Target, a bacterial MBL-fold metallo-hydrolase (possibly one domain of it): MILETLEVGPLAVNCYVLGSRDGGEGVIIDPGDEPDEIMRVVKAHRLSGKIRYILATHGHFDHVGAAKRLKELTSAPFLIHKNDLELLDILEEQAGYFGCPEVEKPHVDRFVVDGDVISFDNIELRVAHTPGHSKGGVCYLTEDRVFVGDTLFAGSVGRTDFPGCSSEELANSIRSKLLSLGDGVKVYPGHGPTTTIGRERRSNPFLVGLRF
Starting binder, a nanobody (VHH): QVQLQESGGGLVQAGGSLRLSCAASGRTSSISLMGWFRKAPGKEREFVAAINWSDDIIYYADSVKGRFAFSRDNAKNTVYLQMNSLKPEDTAVYYCVAPGSGPDDSSPGKAQPYWGQGTQVTVSS

Folding the sequences together gives this model.
């Protein structure tokens, strides 16, 4: 499996480009900005014309800001959890607040829900609904990797101080959907370095007191 | 925001005792947990002990159970770690931590864990 990480935009969001193989099918997770750089990576792995889905972990502007342009460039559908539609409704205002007024709202082609399976070639991504940082936050899971957006980070968790957030929901999501995974499962967050479930179980101060 | 000040570290012989303190100041109403982690040279930072504010449940790492005792003084927003029967492997910098749910000026998507500056504990054999 091909996995490329790009840090994009002024908030340094991790965009993930997944491919089954060079010249195979692929997906793009959290295309926050810099659509031309994302497409350069897509083309370098010969995934042009074979991007099957554009996936969002959640609807904050820094994770979806290039989604409209990438739909045009790839003809791939854009998928998000329906509970983050209200974030998309305020996308341009939120981006303007952070000095990014060029962000345009993407049309949502399909909703994901908890337990969905998204496939490209022989690769399967399972969807886990993990609300707390947003109402529609999701993780995308393979056998040994999880793409968590802003639910879990190396040494931290998603902030929950905005309207529509819930620290209680976030803790429940991490406990039930992430800490149930094996210690060797690699965590690919929306910001910052990769980690593992085991490392965060042992050393993440936000996870103290969560039942295992 | 929240500031944490540790004290009570020092040099002690194996079998001895020390008492660490951590005083919290600032916007302490957002604190739901306070605790201690430690960092020894060449090792990753590890959990030691913590208390959950909402239910007063205290958590200990297995390596310190029965030797360390956690307590708090709510009037002073202060927690204490009584460390007894100290061993050379307890040598580390001990950090107080209070996980927050609020903004991090340097990481817009991340909650800010509030850390103290650390206090050195050295246990000689």
């Amino acid at each position: 499996m091909i996995l490329e990480t790009l840090e994009v935009g002024p908030l340094a969001v991790n965009c993930y480009v997944l491919g089954s193989r060079d010249g195979g099918e692929g997906v793009i997770i959290d295309p926050g900005d810099e659509p031309d750089e994302i497409m350069r990576v897509v083309k370098a792995h010969r995934l042009s014309g074979k991007i099957r889905y554009i996936l969002a972990t959640h609807g904050h502007f820094d994770h979806v800001g290039a989604a409209k342009r990438l739909k045009e460039l790839t003809s791939a559908p854009f998928l998000i959890h329906k509970n983050d539609l209200e974030l998309l409704d305020i996308l341009e205002e939120q981006a303007g607040y952070f000095g990014c007024p060029e962000v345009e709202k993407p049309h949502v082609d399909r909703f994901v829900v908890d337990g969905d399976v998204i496939s490209f070639d022989n690769i399967e991504l399972r969807v886990a609904h993990t609300p707390g940082h947003s109402k529609g936050g999701v993780c995308y899971l393979t056998e040994d990797r999880v793409f968590v957006g802003d639910t879990l980070f190396a040494g931290s968790v998603g902030r929950t101080d905005f309207p529509g957030c819930s620290s209680e929901e976030l803790a429940n999501s991490i406990r039930s959907k992430l800490l149930s995974l094996g210690d060797g499962v690699k965590v690919y967050p929306g910001h910052g370095p990769t980690t593992t479930i085991g490392r965060e179980r042992r050393s993440n101060p936000f996870l103290v007191g969560l039942r295992f | 925001q929240v500031q944490l000040q540790e004290s009570g570290g020092g040099l002690v012989q194996a079998g001895g005792s020390l008492r660490l303190s951590c005083a919290a100041s600032g916007r302490t109403s957002s604190i739901s947990l306070m605790g201690w982690f430690r960092k020894a040279p060449g090792k990753e930072r590890e959990f030691v002990a913590a208390i959950n504010w909402s239910d007063d449940i205290i958590y200990y790492a297995d390596s310190v159970k029965g030797r360390f005792a956690f307590s708090r003084d709510n009037a002073k927003n202060t927690v204490y770690l009584q460390m007894n029967s100290l061993k050379p492997e307890d040598t580390a910098v001990y950090y107080c931590v209070a996980p927050g749910s609020g903004p991090d000026d340097s990481s817009p998507g991340k909650a800010q864990p509030y850390w103290g500056q650390g206090t050195q504990v050295t246990v000689s054999s």

The site on the target combines a greasy helical stretch near the C-terminus (P205, F206, V208, G209), the arginines R199, R202 and R211 around it, and a loop running from S156 to D161. On the starting binder, L33 in CDR1, Y59 in CDR2, V97 and P99 in CDR3, and framework residues F37, F47 and W115 cover the greasy stretch, while E44 forms salt bridges with R199 and R202. Further along CDR3, the backbones of G109 and A111 hydrogen-bond to the target's loop, K110 rests against F153 and H191, and P108 meets L11. Binder numbering is sequential, not an antibody scheme. The structures and binding effects described here were all computed; none was measured.

The first variant carried V97R, P99Y and P103F on the starting design. V97 had leaned on the target's P205, P99 on P205 and F206, and P103 had only grazed R159 and D161. Per the model, binding moved sharply downward relative to the best design so far, so the starting design stayed in place. The new side chains could not be placed with confidence, so there are no contacts to read. Putting a charge and two bulky rings where small, nonpolar residues had sat is a likely cause, but the three mutations cannot be separated.

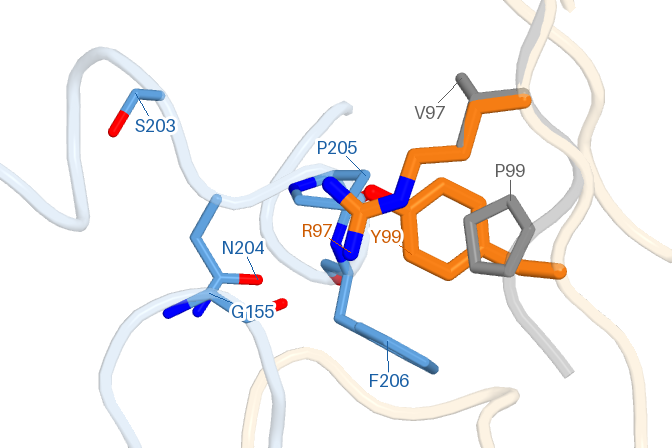
V97R and P99Y laid onto the earlier design's pose, with old side chains in gray, new ones in orange and target residues, including P205 and F206, in blue. Throughout, dashed lines are the polar contacts of just the one model drawn; the text counts only contacts that most of the models share.

The second variant, also on the starting design, joined Q112K + P113A. Q112 made slight contact with the target's F206, and P113 sat against P205 and F206. The pair was predicted to improve affinity for the target, a plain gain, and became the best design so far. K112 still only skimmed F206, and A113 kept F206 but gave up P205. Elsewhere, the binder's P103 now rested on R159. That new contact may have helped, though the model does not show which mutation mattered.

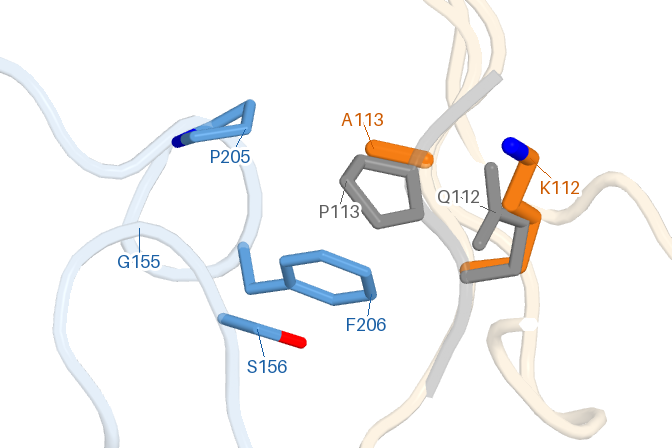
Q112K and P113A, drawn with the target's S156, P205 and F206.

Next came A50R + Y59L, both in CDR2. A50 scarcely reached V208, whereas Y59 lay across the target's V208, G209 and F212. Predicted binding by this variant trailed that of the best design so far by a plain margin, and it was dropped. R50 did find G209, its side chain hydrogen-bonding to the backbone there, but L59 kept only G209, and the binder's L33 and F47 also lost contacts. A likely reason is that leucine lacks the broad aromatic ring that had covered V208 and F212.

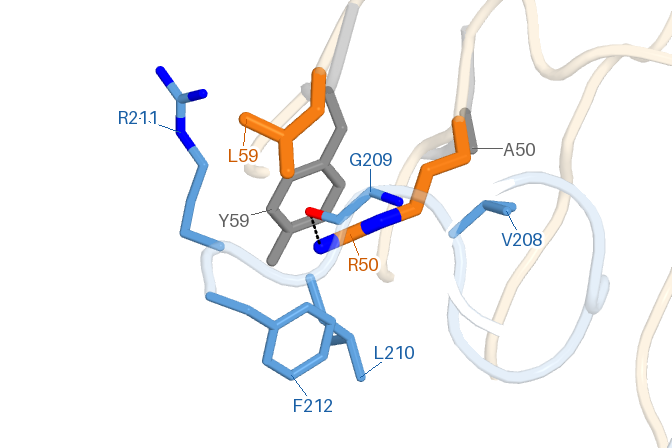
A50R and Y59L beside the target's V208, G209, R211 and F212.

Y59 was changed again in the variant Y59R + V97L. The tyrosine still covered V208, G209 and F212, and V97 still touched P205. The binder with both mutations was predicted to stick to the target much worse than the best design so far, which therefore stood. R59's side chain hydrogen-bonded to the backbone of V208 and L210, and L97 held on to P205, but E44 lost its salt bridge with R202. Adding a positive charge to a patch already rich in arginine probably counted against it.

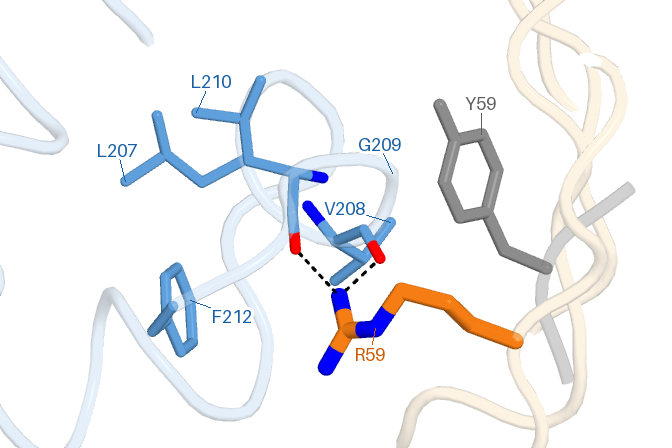
Y59R near the target's V208, G209, L210 and F212.

The next variant paired N52E in CDR2 with G100S in CDR3. N52 had no lasting contact with the target, and G100 came only marginally close to F206. Binding-wise, the variant was plainly improved in the model, and it became the best design so far. The contacts do not explain why: E52 gained no steady partner, and S100 met F206 as lightly as the glycine had. The negative charge of E52 may be favorable near the target's arginines, but that is a guess.

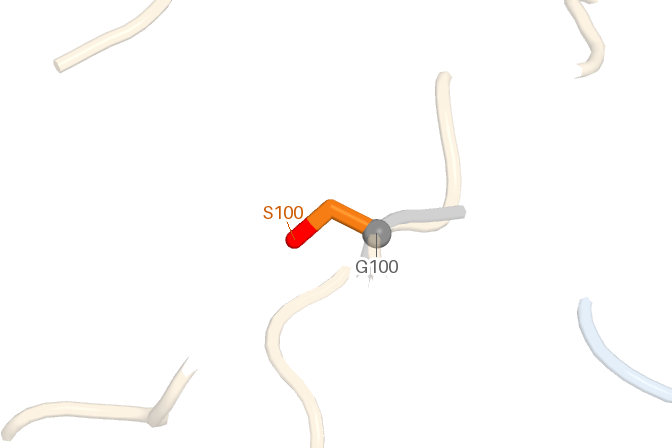
G100S in CDR3, with no target residue close enough to be drawn.

P99W + K112A followed. P99 was touching F206 at this stage, and K112 had only a fleeting contact with the same residue. The change seemed to hurt, with a large predicted loss, and the best design so far was kept. W99 gained contact with P205 and a side-chain hydrogen bond to its backbone, yet F37 lost S203 and V208, and V97 lost P205. The large indole may have displaced those neighbors, although removing the positive charge at 112 could also have contributed.

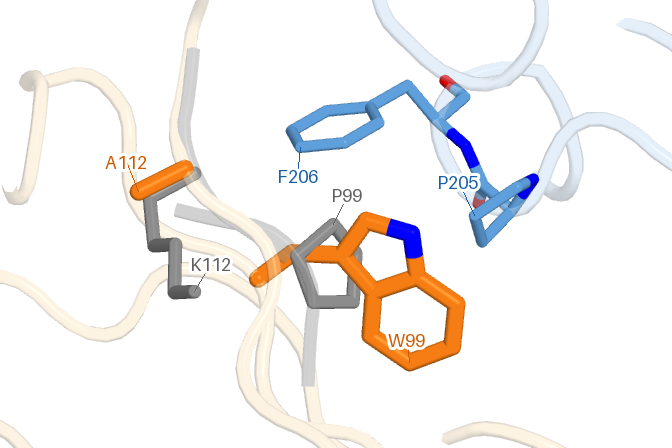
P99W and K112A beside the target's P205 and F206.

Three mutations came together in S32T + S100T + A111K. S32 had no steady contact, S100 just brushed F206, and A111 touched V157 and F206 while its backbone hydrogen-bonded to S156 and to the backbone of V157. Per the model, binding moved plainly upward relative to the best design so far, and this variant took its place. K111 kept both backbone bonds, and its side chain reached G158, R159 and T160, adding hydrogen bonds to T160 and S167. A long polar chain suits those partners and is the likeliest source of the gain, though T32 and T100 came with it.

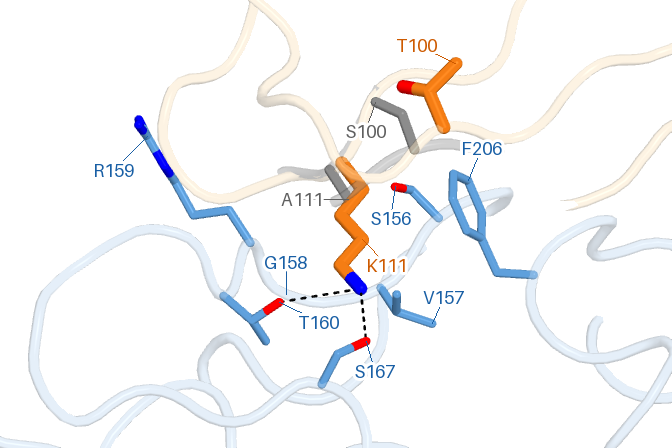
S100T and A111K, with the target's V157, R159, T160, S167 and F206.

Y59F + P99L + K111L was built on that design. Y59 covered V208, G209 and F212, P99 sat on P205 and F206, and K111 had the network just described. The trio was predicted to weaken affinity for the target, plainly, and was not carried forward. F59 and L99 kept the contacts of the residues they replaced. L111 kept its backbone bonds but lost those its lysine side chain had made to T160 and S167, which nonpolar leucine cannot replace. That is the most visible deficit.

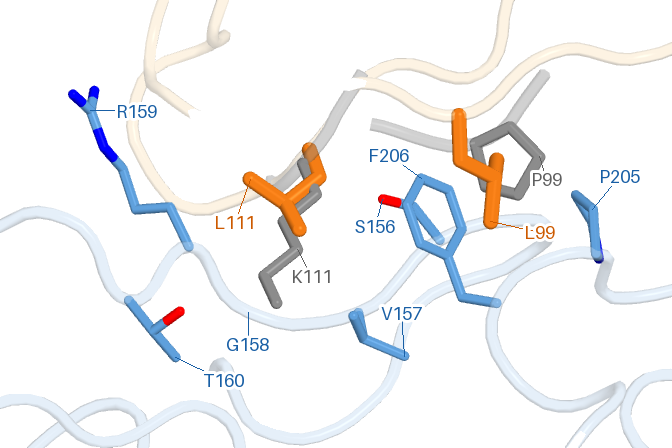
P99L and K111L among the target's V157, R159, T160, P205 and F206.

The next variant held A50G, T100N and S107G. A50 and T100 had only faint contacts, with V208 and F206 respectively, and S107 had no steady one. Predicted binding by this variant trailed that of the best design so far by a wide margin, leaving that design in place. Several contacts were actually gained: the backbones of G107 and D104 hydrogen-bonded to R159, and E44 bridged to R199. Against that, K111 lost its bond to S167 and P103 its contact with R159. The contacts alone do not account for so large a drop.

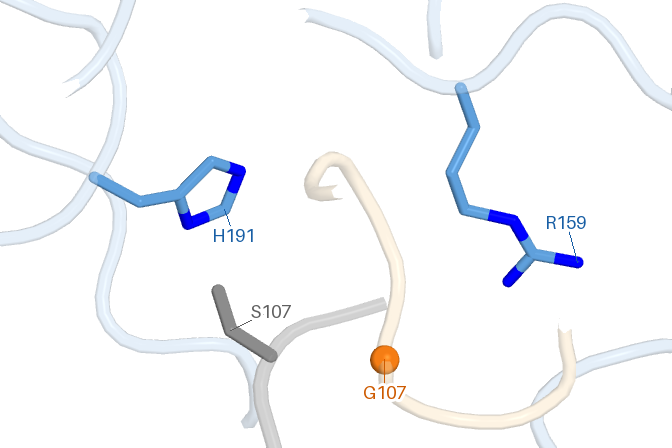
S107G near the target's R159 and H191.

L33W + G109V + K110L altered three residues that were all in contact. L33 pressed on V208, G109 paired backbone to backbone with R159, and K110 lay against F153, S156 and H191. The binder bearing them was predicted to stick far worse than the best design so far, which remained. The model gave no trustworthy placement for the new side chains. Added bulk at 33 and 109 is a plausible cause, but the loss cannot be assigned to one mutation.

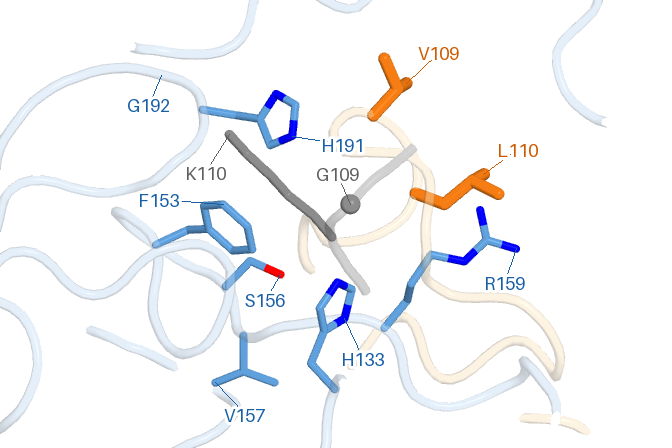
G109V and K110L laid onto the earlier design's pose, with the target's F153, S156, R159 and H191.

In P99S + K111F, P99 began on P205 and F206, and K111 on its loop network with bonds to T160 and S167. Binding-wise, the variant was plainly impaired in the model, and the best design so far stood. S99 kept only F206. F111 gained D161 and still touched T160, but made no side-chain hydrogen bonds. Phenylalanine offers size without the polarity this spot seems to reward, while the smaller S99 may have added to the loss.

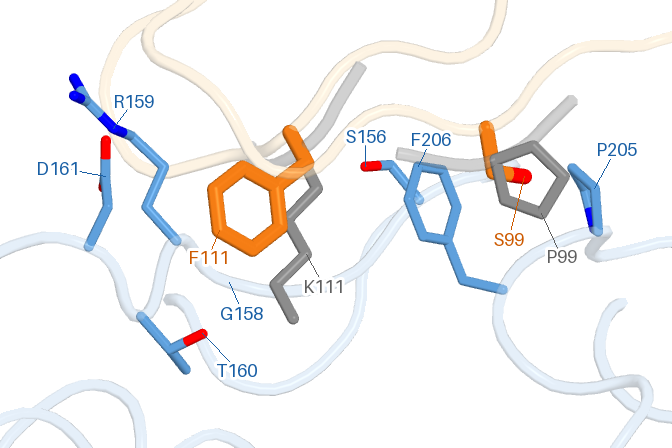
P99S and K111F around the target's R159, T160, D161, P205 and F206.

L33V + P99Q came next, replacing the leucine on V208 and the proline on P205 and F206. The change seemed to hurt, and the predicted loss was large, so nothing was carried forward. V33 no longer had a steady contact, and F37 also lost V208. Q99 stayed on F206, with its side chain hydrogen-bonding to the backbone of P205. Valine is shorter than leucine, which probably explains the lost contact at 33; the share due to Q99 is unclear.

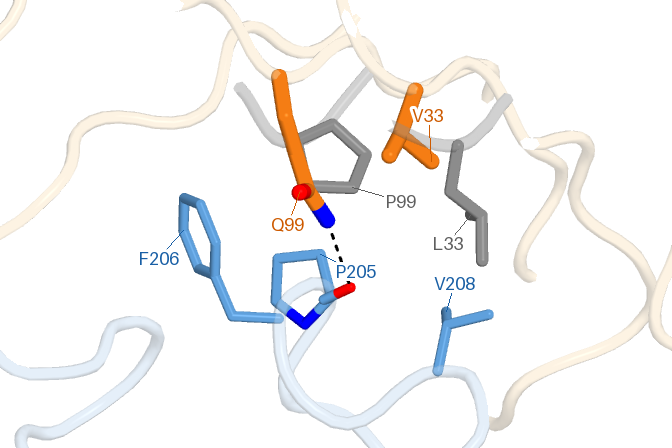
L33V and P99Q beside the target's P205, F206 and V208.

V97A + P108W + G109P touched three more contact residues: V97 on P205, P108 on L11, and G109 in its backbone pairing with R159. Per the model, binding moved far downward relative to the best design so far, which was retained. Once again the altered residues had no reliable position. One certain point is that proline has no backbone N–H to offer as glycine does, which may have disturbed the pairing at 109, but the other two mutations could be equally responsible.

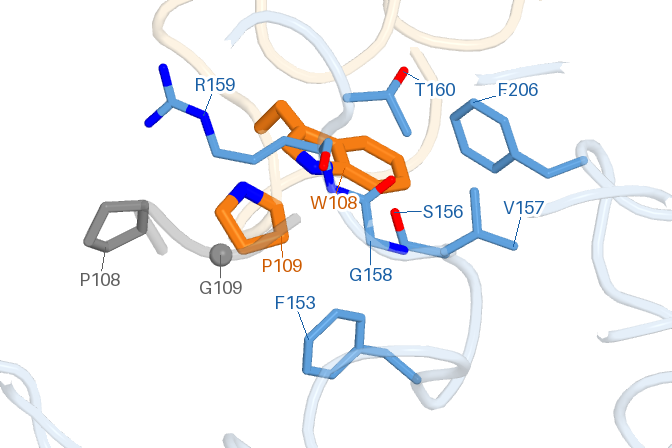
P108W and G109P laid onto the earlier design's pose, with the target's S156, V157, R159 and F206.

E52N + T100S + K111A returned three positions to residues they had held before. E52 made faint contact with G209, T100 with F206, and K111 had its full network. The set was predicted to weaken affinity for the target, a plain loss, and was set aside. N52 had no steady contact and S100 behaved like T100. A111 kept the backbone bonds, V157 and F206, but was too short to reach T160 or S167, the clearest reason on view.

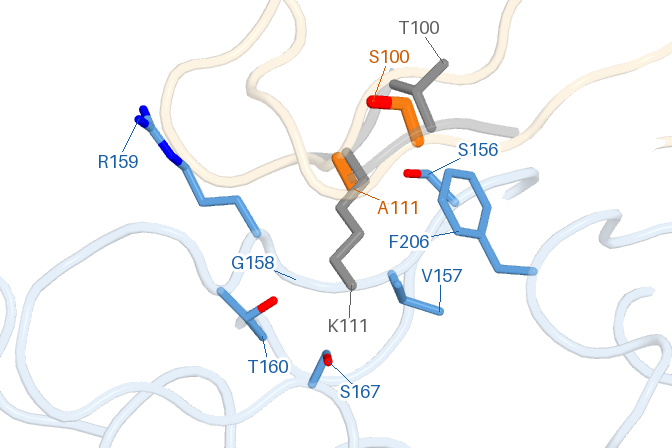
T100S and K111A, with the target's V157, R159, T160, S167 and F206.

K111R + A113P kept a positive charge at 111 and restored proline at 113, where alanine had been touching F206. Predicted binding by this variant plainly trailed that of the best design so far, which was kept. R111 still hydrogen-bonded to T160 and added a side-chain bond to the backbone of G158, but the bond to S167 was gone. P113 met F206 as alanine had. Charge alone may therefore not replace lysine, although P113 could share the blame.

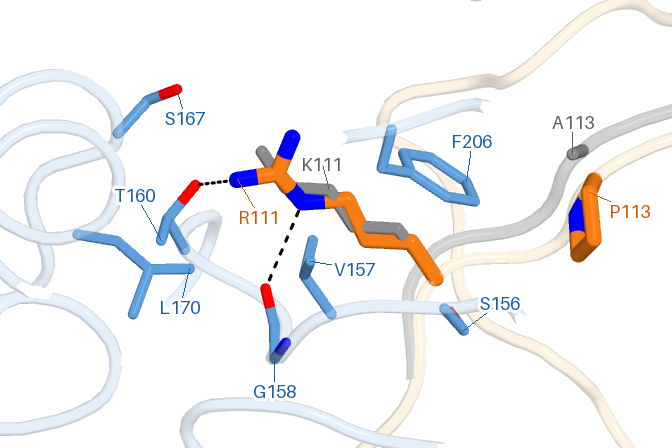
K111R and A113P near the target's G158, T160, S167 and F206.

The last variant was T100S + K111V, with T100 lightly against F206 and K111 bonded to T160 and S167. It was predicted to stick to the target plainly worse than the best design so far, which was left unchanged. S100 made the same light contact. V111 kept its backbone bonds and still touched V157, R159 and F206, but a short nonpolar side chain could not make the lysine's hydrogen bonds, probably the main loss.

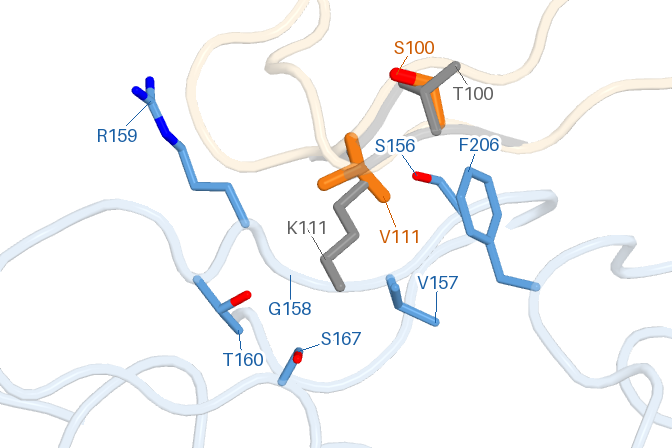
T100S and K111V among the target's V157, R159, T160, S167 and F206.

The overall best is thus the variant that introduced K111, which carries S32T, N52E, G100T, A111K, Q112K and P113A relative to the start and is predicted to bind far better than it: QVQLQESGGGLVQAGGSLRLSCAASGRTSSITLMGWFRKAPGKEREFVAAIEWSDDIIYYADSVKGRFAFSRDNAKNTVYLQMNSLKPEDTAVYYCVAPTSGPDDSSPGKKKAYWGQGTQVTVSS

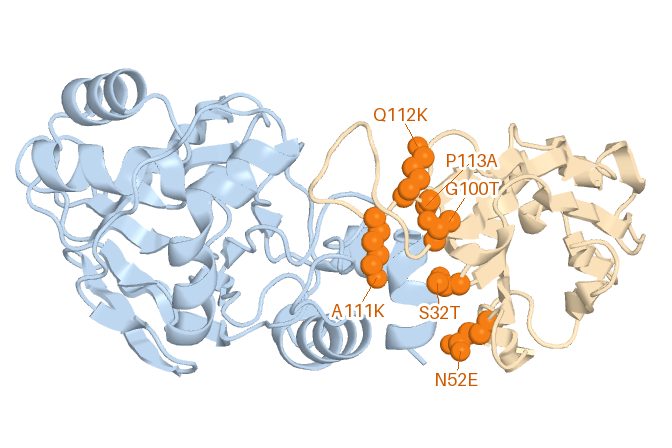
The whole final complex, with the target in pale blue, the binder in pale orange and the side chains that differ from the start as orange spheres.

Taken together, the predictions favor a binder that covers the target's P205, F206 and V208 with fitted nonpolar side chains and reaches the S156–D161 loop with CDR3. The clearest lesson is at 111, where lysine did better than alanine, leucine, phenylalanine, valine or arginine, always alongside other mutations. What it alone offered was side-chain hydrogen bonds to both T160 and S167, on top of backbone bonds that every modelled residue there kept.

At the greasy patch, the predictions favor leucine at 33, tyrosine at 59, valine at 97 and proline at 99. Every replacement tried at these positions came with a loss, including some that gained hydrogen bonds or kept their contacts, but none was tested alone. Glycine at 109 also looks worth keeping for its backbone pairing with R159, as do K110 and P108, on thinner evidence. E44, never varied, offers the negative charge that the target's R199 and R202 call for.

The gains that came with E52, T100, K112 and A113 are real in the model but poorly explained by contacts, so they are best treated as a set. What the predictions advise against is bulk or charge pushed into the P205–F206 contact, extra positive charge at 59, and nonpolar side chains at 111. They also warn that a new hydrogen bond is no guarantee of better predicted binding if neighboring contacts are lost.